Scientist: Which surface of the target does this nanobody cover? The target is a DUF1273 domain-containing protein from Eubacteriales, possibly just one domain of it: MDTRKFTCCFTGHRPQAFPWGYNEEDPRCVNLKHRLKGEILCAIHDHDIHYFLSGMAQGVDTWAAEMVLELQRDYSISLECVLPCRDQASHWPYESRRRYRSILQRCNQVTLLQSQYSQDCFQRRNQYMIDHSRLVIAVWNGTPSGTGNTVRYAKAMGKLVYTLTP
The nanobody starts as: QVQLVETGGGLVQPGGSLRLSCAASGFTFSKYLMGWARQVPGKGLEWVSYIGTGGSTDYQDSVKGRFTISRDNAKSTVYLQMNSLKPEDTAVYYCATLNPGGNFNFSGFSWGQGTQVTVSS

Modelled complex:
């Protein structure tokens, strides 16, 4: 039995890559979040996705994780948080660390890939999520980035990739 | 208050067919992934098939081409059509639904009480 058939993961930009930065009240951010939630609903309805993986980076990963937890009220779906190391959020602002911990307490499974930071831990986390998924929802502006690398890896591995442009 | 009630089990000769039904209540059936598992004598519980909310299916290798899972959302019922039955298909068959927040481990599901299928000459 191959449960990847029912699994989707996320990849996308961190707040610094957007013109609004950390200002989530900006209408452009509000619009992007509406479109992201729409893609999650399409994944559920059109692609039979019941299991979601988020890498829990700031920005897209965090927004997607919160949307999955919200939608869990209405659907038999689950969130797994896939962490590259213990220290991913250690240097983030206080409110971002609180948000991160809150999601980790509410999610249905936490997978910690390694204890300590290494130069390649984020790449390993991204590849792990792609390898365990059939579908990828990407929020990518098209420029060279970690998101772009992850999209290329997903396509090379034969995964379905749906890309939102900010 | 999730209730899953399996019917359709029984005794059948090798090569025969059976259709199992699972009537579901206590949740919004159309929003839930459904599955069938079986407990073979002398073995543990094993997955047989899954069906997603939109009808995507998956099967254990040993039943592919012989078993078909389906669902009728209007009747809140999931089915397992079992053709070309073999003695090794003898088991208690359980209907299951994936709980919100469950993973694909057995503990992530809610279960029916099961129906016996016996394939014997």
């Amino acid at each position: 039995m191959d449960t990847r058939k029912f699994t989707c993961c996320f990849t996308g930009h961190r707040p610094q890559a957007f013109p609004w930065g950390y200002n989530e009240e900006d209408p452009r951010c509000v619009n992007l979040k509406h479109r992201l939630k729409g893609e999650i609903l399409c994944a559920i309805h059109d692609h039979d996705i019941h299991y979601f993986l988020s890498g829990m980076a700031q920005g897209v990963d965090t927004w997607a994780a919160e949307m999955v937890l919200e939608l869990q009220r209405d659907y038999s779906i689950s969130l797994e948080c896939v962490l590259p190391c213990r220290d991913q959020a250690s240097h983030w602002p206080y409110e971002s660390r609180r948000r991160y911990r809150s999601i980790l307490q509410r999610c249905n499974q936490v997978t910690l890939l390694q204890s300590q930071y290494s130069q390649d831990c984020f790449q390993r986390r991204n590849q792990y999520m792609i390898d365990h998924s059939r579908l990828v929802i990407a929020v990518w502006n098209g420029t060279p980035s970690g998101t772009g690398n992850t999209v290329r890896y997903a396509k090379a591995m034969g995964k379905l990739v749906y890309t939102l442009t900010p | 208050q999730v209730q899953l009630v399996e019917t359709g089990g029984g005794l059948v000769q090798p090569g025969g067919s059976l259709r199992l039904s699972c009537a579901a209540s206590g949740f919004t059936f159309s929003k839930y992934l459904m599955g069938w598992a079986r407990q073979v004598p002398g073995k543990g519980l094993e997955w047989v098939s899954y069906i997603g909310t939109g009808g995507s299916t998956d099967y254990q290798d040993s039943v592919k081409g012989r078993f078909t899972i389906s669902r009728d959302n209007a009747k809140s019922t999931v089915y397992l059509q079992m053709n070309s039955l073999k003695p090794e298909d003898t088991a208690v068959y359980y209907c299951a639904t994936l709980n919100p927040g469950g993973n694909f481990n057995f503990s992530g599901f809610s279960w029916g009480q099961g129906t016996q299928v016996t394939v014997s000459s």

Colleague: It covers mostly loops, including the target's N-terminal stretch, along with some neighboring strand residues. All the structures and changes in binding we discuss are computed, and none is measured. Numbering runs sequentially along each chain, with no antibody scheme.

Scientist: Take the starting design as the reference, meaning the best so far. The first step swaps CDR3 glycine 102 to asparagine. The glycine's backbone hydrogen-bonds to the target's Ser78. What happens?

Colleague: Predicted binding is much weaker. The variant has no reliable placement on the target, so its contacts are unknown. The loop may need glycine's small size or its unusual backbone angles.

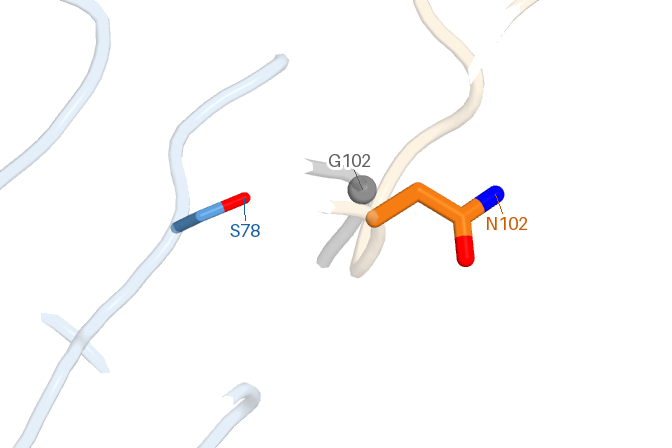
Glycine 102 to asparagine near the target's Ser78, with the old side chain gray, the new one orange and target residues blue. Throughout, dashed lines are the polar contacts of just the one model drawn; the discussion ignores those that don't recur across predictions.

Scientist: What about proline 100 to glycine, in the same loop? The proline rests against the target's Ser76.

Colleague: That is computed to be very unfavorable, and again the docking is uncertain. Proline restricts the backbone while glycine frees it, so CDR3 may lose a shape that suits the target.

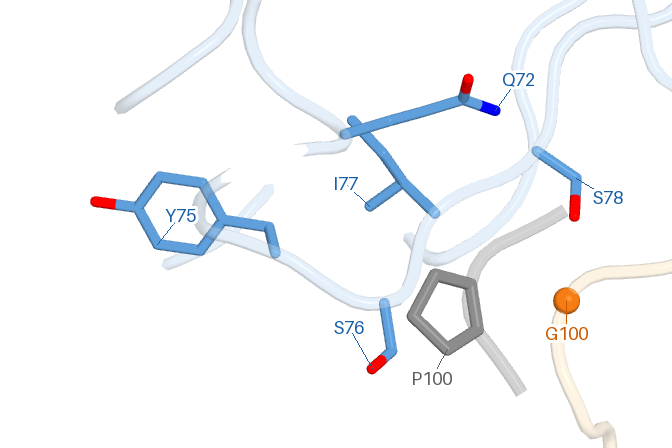
Proline 100 to glycine, with the target's Tyr75, Ser76, Ile77 and Ser78.

Scientist: Then glycine 101 to glutamate? This CDR3 glycine pairs backbone to backbone with the target's Ile77 and also hydrogen-bonds to Ser78 and Asn108.

Colleague: The modelled interaction gets weaker. Glu101 keeps only the Asn108 bond, although the binder's Gly55 gains one to the target's Asp48. A side chain probably stops the loop from lying close enough to pair.

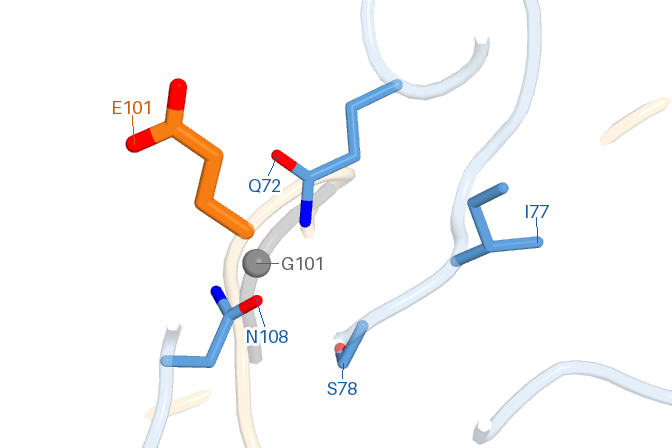
Glycine 101 to glutamate, beside the target's Ile77, Ser78 and Asn108.

Scientist: In CDR2, glycine 52 only grazes the target's Phe6, Asp48 and His50. How does glycine 52 to tyrosine fare?

Colleague: Predicted binding falls sharply, and no dependable complex emerges. Light contact need not mean spare room, and the ring likely crowds the interface or distorts CDR2.

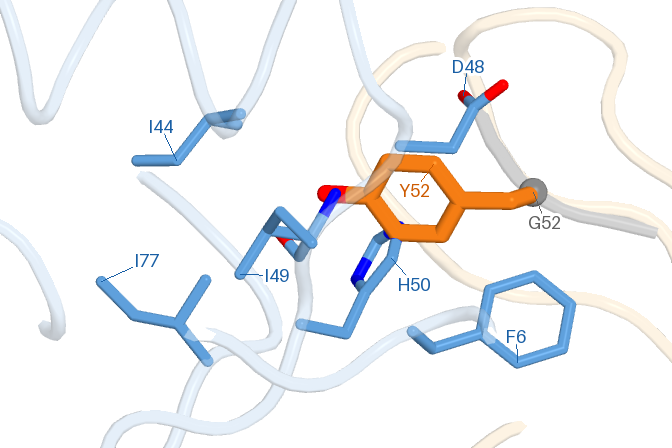
Glycine 52 to tyrosine, laid onto the earlier design's pose, with the target's Phe6, Asp48 and His50.

Scientist: This step combines lysine 31 to arginine in CDR1 with threonine 53 to serine in CDR2. The lysine touches the target's Tyr75 and bonds through its backbone to Ser76. The threonine hydrogen-bonds to Asp48 and touches His50.

Colleague: The pair is computed to be favorable and becomes the reference. Arg31 trades the lysine's contacts for a hydrogen bond to the target's Asp74 backbone, while Ser53 bonds to both Asp48 and His50. Elsewhere in the binder, Tyr50 reaches Thr3, Gly55 bonds to Asp48, and Leu98 gains a backbone bond to Ser76 as Leu33 loses one. The rearranged polar network may explain the gain, but neither swap can be credited alone.

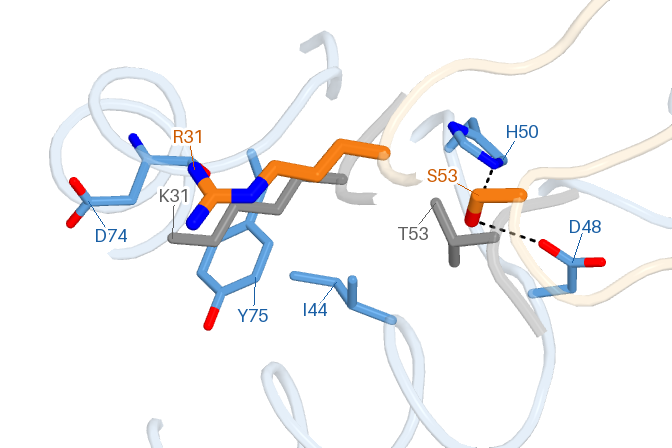
Lysine 31 to arginine and threonine 53 to serine, with the target's Asp48, His50, Asp74 and Tyr75.

Scientist: And aspartate 58 to glutamate, in CDR2? In this reference the aspartate touches the target's Met1, Asp2 and Lys5, bonds to the Asp2 backbone and forms a salt bridge with Lys5.

Colleague: Predicted binding is stronger, so Glu58 is carried forward. It keeps the salt bridge and the touch on Asp2, but loses the other contacts. The longer side chain may meet the lysine more comfortably, though the contacts alone don't explain the gain.

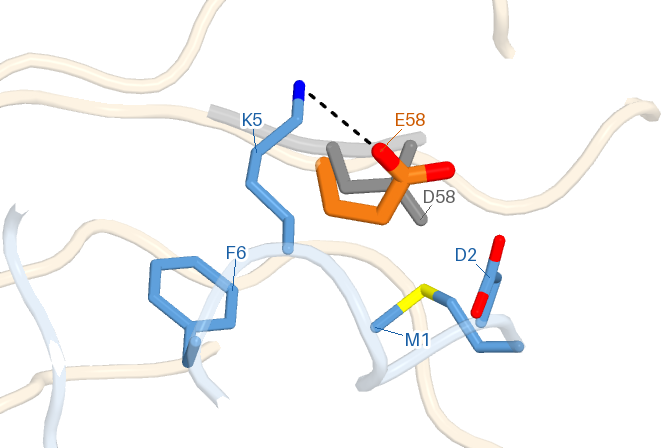
Aspartate 58 to glutamate, near the target's Met1, Asp2 and Lys5.

Scientist: CDR3's Phe104 lies against the target's Thr3, Phe6 and Tyr51. What does phenylalanine 104 to threonine do?

Colleague: It is computed to be unfavorable. Threonine reaches only Tyr51, and the binder's Pro100 and Gly101 lose their links to Ser76 and Ser78 respectively. Small gains elsewhere don't compensate. A short polar side chain probably cannot cover this largely aromatic patch.

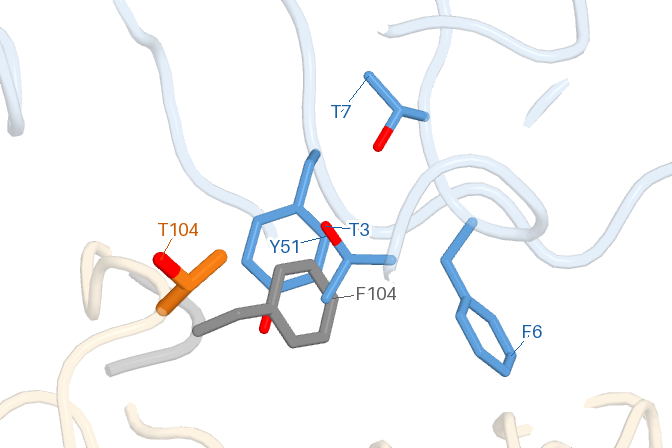
Phenylalanine 104 to threonine, with the target's Thr3, Phe6 and Tyr51.

Scientist: How about leucine 33 to valine, in CDR1? The leucine meets the target's Phe6 and His50.

Colleague: The modelled interaction gets much weaker. Val33 holds His50 but loses Phe6, and the binder's Pro100 comes away from Ser76. Both side chains are hydrophobic, so reach and shape seem to be what matters.

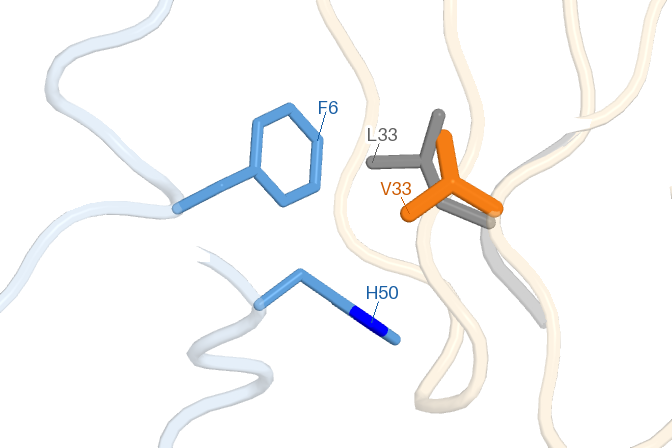
Leucine 33 to valine, beside the target's Phe6 and His50.

Scientist: Its neighbor Tyr32 sits against the target's Ser76. What follows from tyrosine 32 to phenylalanine?

Colleague: Predicted binding is essentially unchanged, and the reference keeps tyrosine. Phenylalanine makes the same contact, suggesting that the hydroxyl adds little.

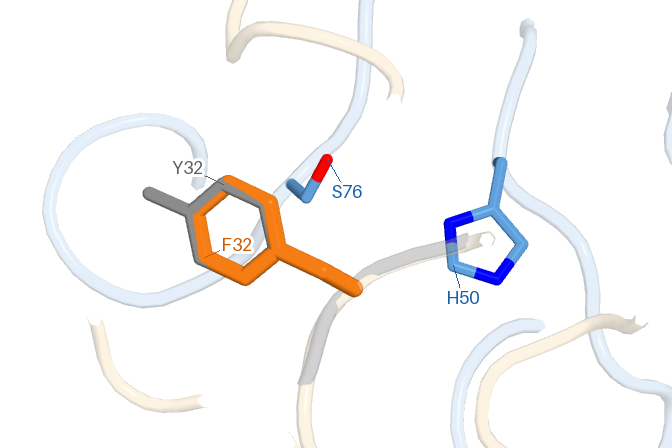
Tyrosine 32 to phenylalanine, with the target's His50 and Ser76.

Scientist: Now take serine 56 to threonine in CDR2 together with asparagine 103 to phenylalanine in CDR3. The serine hydrogen-bonds to the target's Asp48, while the asparagine touches Tyr51 and bonds to Gln109.

Colleague: Together they are computed to be unfavorable. Thr56 keeps its Asp48 bonds and adds contact with Lys5 and Phe6. Phe103 lies across Tyr51, Asn108 and Gln109 without the hydrogen bond. The binder's Tyr50 loses Thr3 and Glu58 loses Asp2, so added bulk may unsettle the fit, but either swap could be responsible.

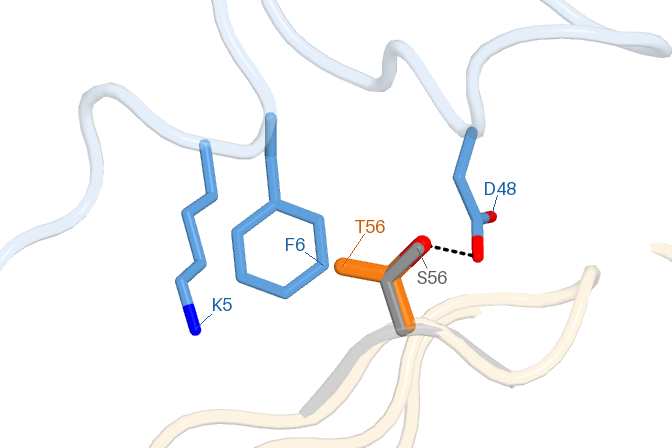
Serine 56 to threonine, with the target's Lys5, Phe6 and Asp48.

Scientist: What of tyrosine 50 to tryptophan with glutamate 58 to proline, both in CDR2? The tyrosine contacts the target's Met1, Thr3 and Phe6, and the glutamate touches Asp2 and pairs with Lys5.

Colleague: Predicted binding is far weaker. Trp50 keeps the tyrosine's partners, and Pro58 touches Met1, Lys5 and Phe6. However, the salt bridge is gone, as is the backbone bond from the binder's Thr57 to Lys5. Losing that polar hold is a plausible cause, though the tryptophan may contribute.

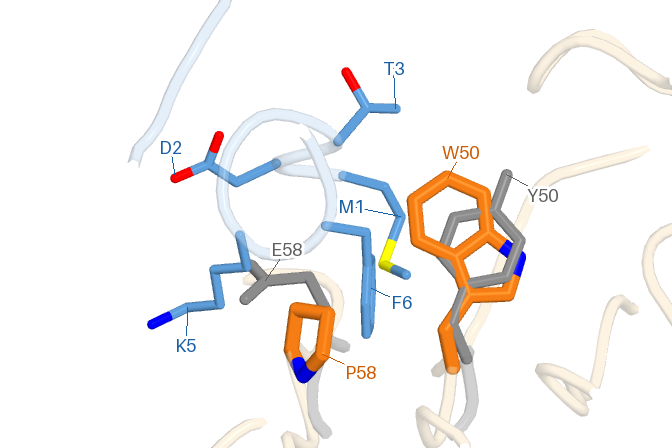
Tyrosine 50 to tryptophan and glutamate 58 to proline, with the target's Met1, Asp2, Thr3, Lys5 and Phe6.

Scientist: And tyrosine 59 to glutamate? This CDR2 residue just brushes the target's Met1.

Colleague: The modelled interaction stays about level, so the swap isn't kept. Glutamate is equally distant from Met1, and the position appears peripheral to the interface.

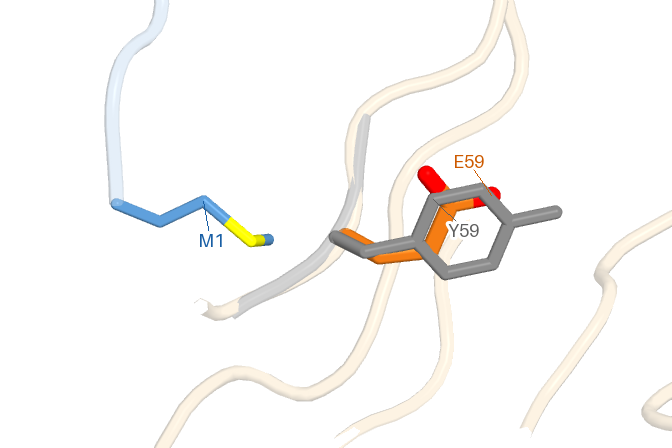
Tyrosine 59 to glutamate, near the target's Met1.

Scientist: Suppose glycine 101 to asparagine comes with phenylalanine 104 to isoleucine. The glycine bonds to the target's Ile77, Ser78 and Asn108, and the ring covers Thr3, Phe6 and Tyr51.

Colleague: That is computed to be strongly unfavorable. Asn101 retains only the Asn108 bond, while Ile104 touches Tyr51 and Gln109 and leaves Thr3 and Phe6. Both losses echo the earlier swaps at these positions, so each may contribute.

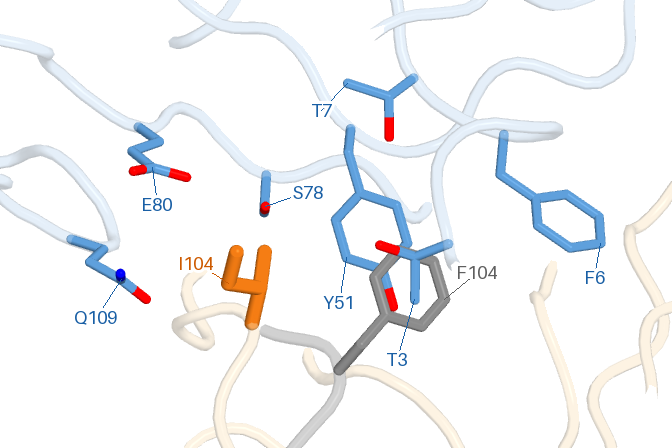
Phenylalanine 104 to isoleucine, with the target's Thr3, Phe6, Tyr51 and Gln109.

Scientist: What does glycine 101 to glutamate do on the present reference, where the glycine has those same backbone bonds?

Colleague: Here predicted binding is much weaker. Again only the Asn108 bond survives, and the binder's Pro100 also loses Ser76 while Glu58 loses Asp2. Seeing the same bonds break in both backgrounds supports the idea that this spot has little room for a side chain.

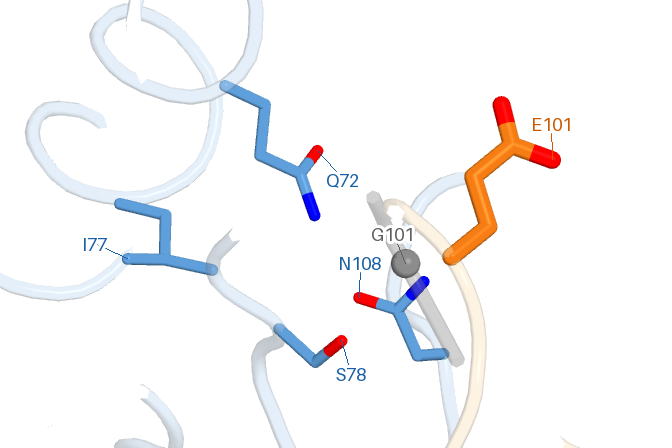
Glycine 101 to glutamate, with the target's Gln72, Ile77, Ser78 and Asn108.

Scientist: Consider leucine 98 to valine plus glycine 101 to leucine, both in CDR3. Leu98's backbone bonds to the target's Ser76, and Gly101 still holds Ile77, Ser78 and Asn108.

Colleague: The modelled interaction weakens greatly, and the binder shifts position. Val98 has no consistent target contact, Leu101 touches Gln109 in place of the glycine's bonds, and Gly102 loses its bond to Ser78. Crowding at 101 would fit the other variants, but the valine's share is unknown.

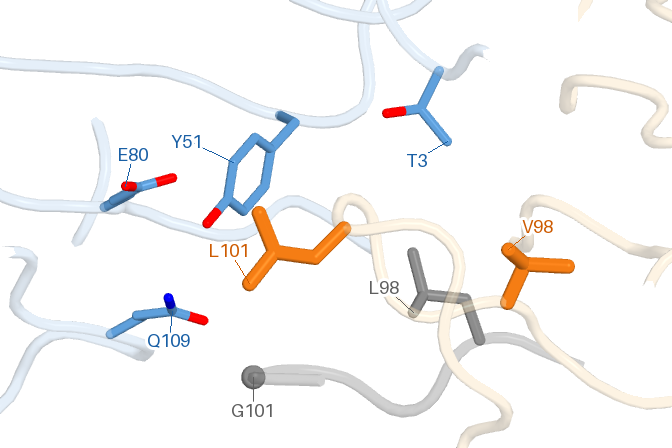
Leucine 98 to valine and glycine 101 to leucine, with the old binder laid onto the new pose and the target's Tyr51 and Gln109 drawn.

Scientist: Back in CDR2, Ser53 hydrogen-bonds to the target's Asp48 and His50. What about serine 53 to isoleucine?

Colleague: It is computed to be roughly neutral, and serine stays. Ile53 keeps a backbone bond to Asp48 and finds the target's Ile44. The binder's Arg31 regains Tyr75, and both it and Leu33 bond to Ser76. These gains may offset the lost polar bonds.

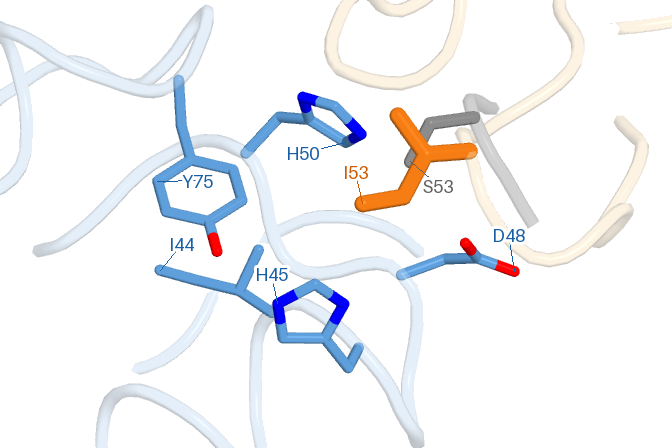
Serine 53 to isoleucine, with the target's Ile44, Asp48 and His50.

Scientist: And asparagine 103 to leucine? The CDR3 asparagine touches the target's Tyr51 and hydrogen-bonds to Gln109.

Colleague: The modelled interaction gets stronger, making this the new reference. Leu103 fits against Tyr51, Asn108 and Gln109, and the binder's Arg31 picks up Tyr75. Nonpolar contact seems to outweigh the lost hydrogen bond. Phenylalanine reached the same residues in a step with weaker predicted binding, so either size matters or the accompanying Thr56 was the problem.

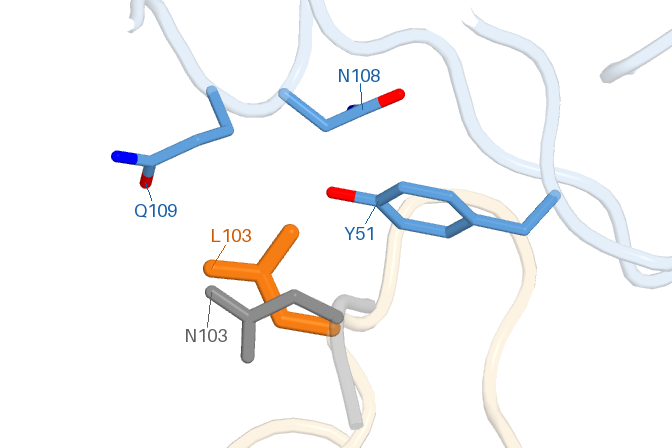
Asparagine 103 to leucine, with the target's Tyr51, Asn108 and Gln109.

Scientist: What happens with glycine 52 to leucine, at that CDR2 spot in faint contact with the target's Phe6, Asp48 and His50?

Colleague: Predicted binding is far weaker, with no trustworthy docking. As with tyrosine, a bulky side chain apparently doesn't fit.

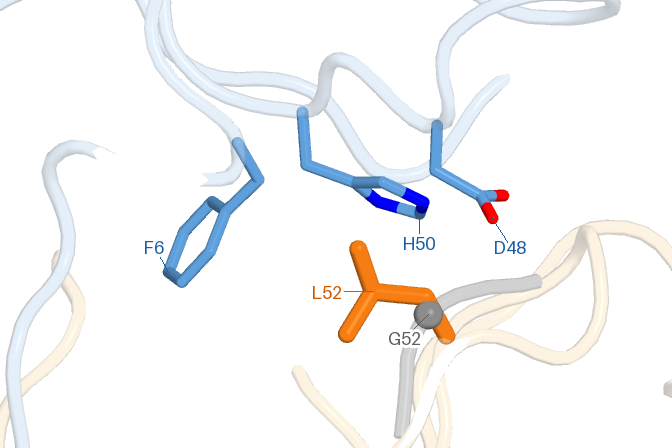
Glycine 52 to leucine, with the target's Phe6, Asp48 and His50.

Scientist: Which design comes out best overall?

Colleague: The one carrying Arg31, Ser53, Glu58 and Leu103. Its predicted binding is much stronger than the starting design's, and its interface is modelled with confidence: QVQLVETGGGLVQPGGSLRLSCAASGFTFSRYLMGWARQVPGKGLEWVSYIGSGGSTEYQDSVKGRFTISRDNAKSTVYLQMNSLKPEDTAVYYCATLNPGGLFNFSGFSWGQGTQVTVSS

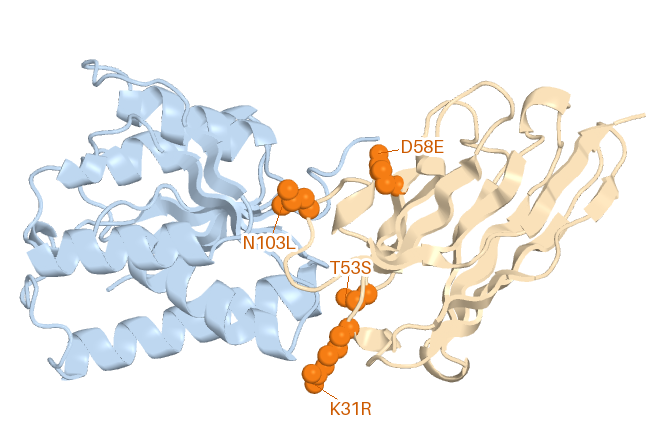
The whole final complex, with the target pale blue, the binder pale orange and side chains that differ from the start as orange spheres.

Scientist: So what does this target want from a binder?

Colleague: The predictions favor close backbone contact with the target's Ser76 to Ser78 stretch, supported by the binder's Pro100, Gly101 and Gly102. They favor Leu33 and aromatic Phe104 reaching the target's Phe6, and a medium-sized hydrophobic residue, Leu103, beside Tyr51. On the polar side, they favor CDR2 residues 53 to 56 bonding to the target's Asp48, and Glu58 pairing with Lys5. Arg31 and Ser53 are favored as a pair, although 53 also accepts isoleucine, just as 32 accepts phenylalanine and 59 glutamate. They argue against bulk at binder positions 52, 101 and 102, loosening the backbone at 100, and smaller side chains at 33 or 104.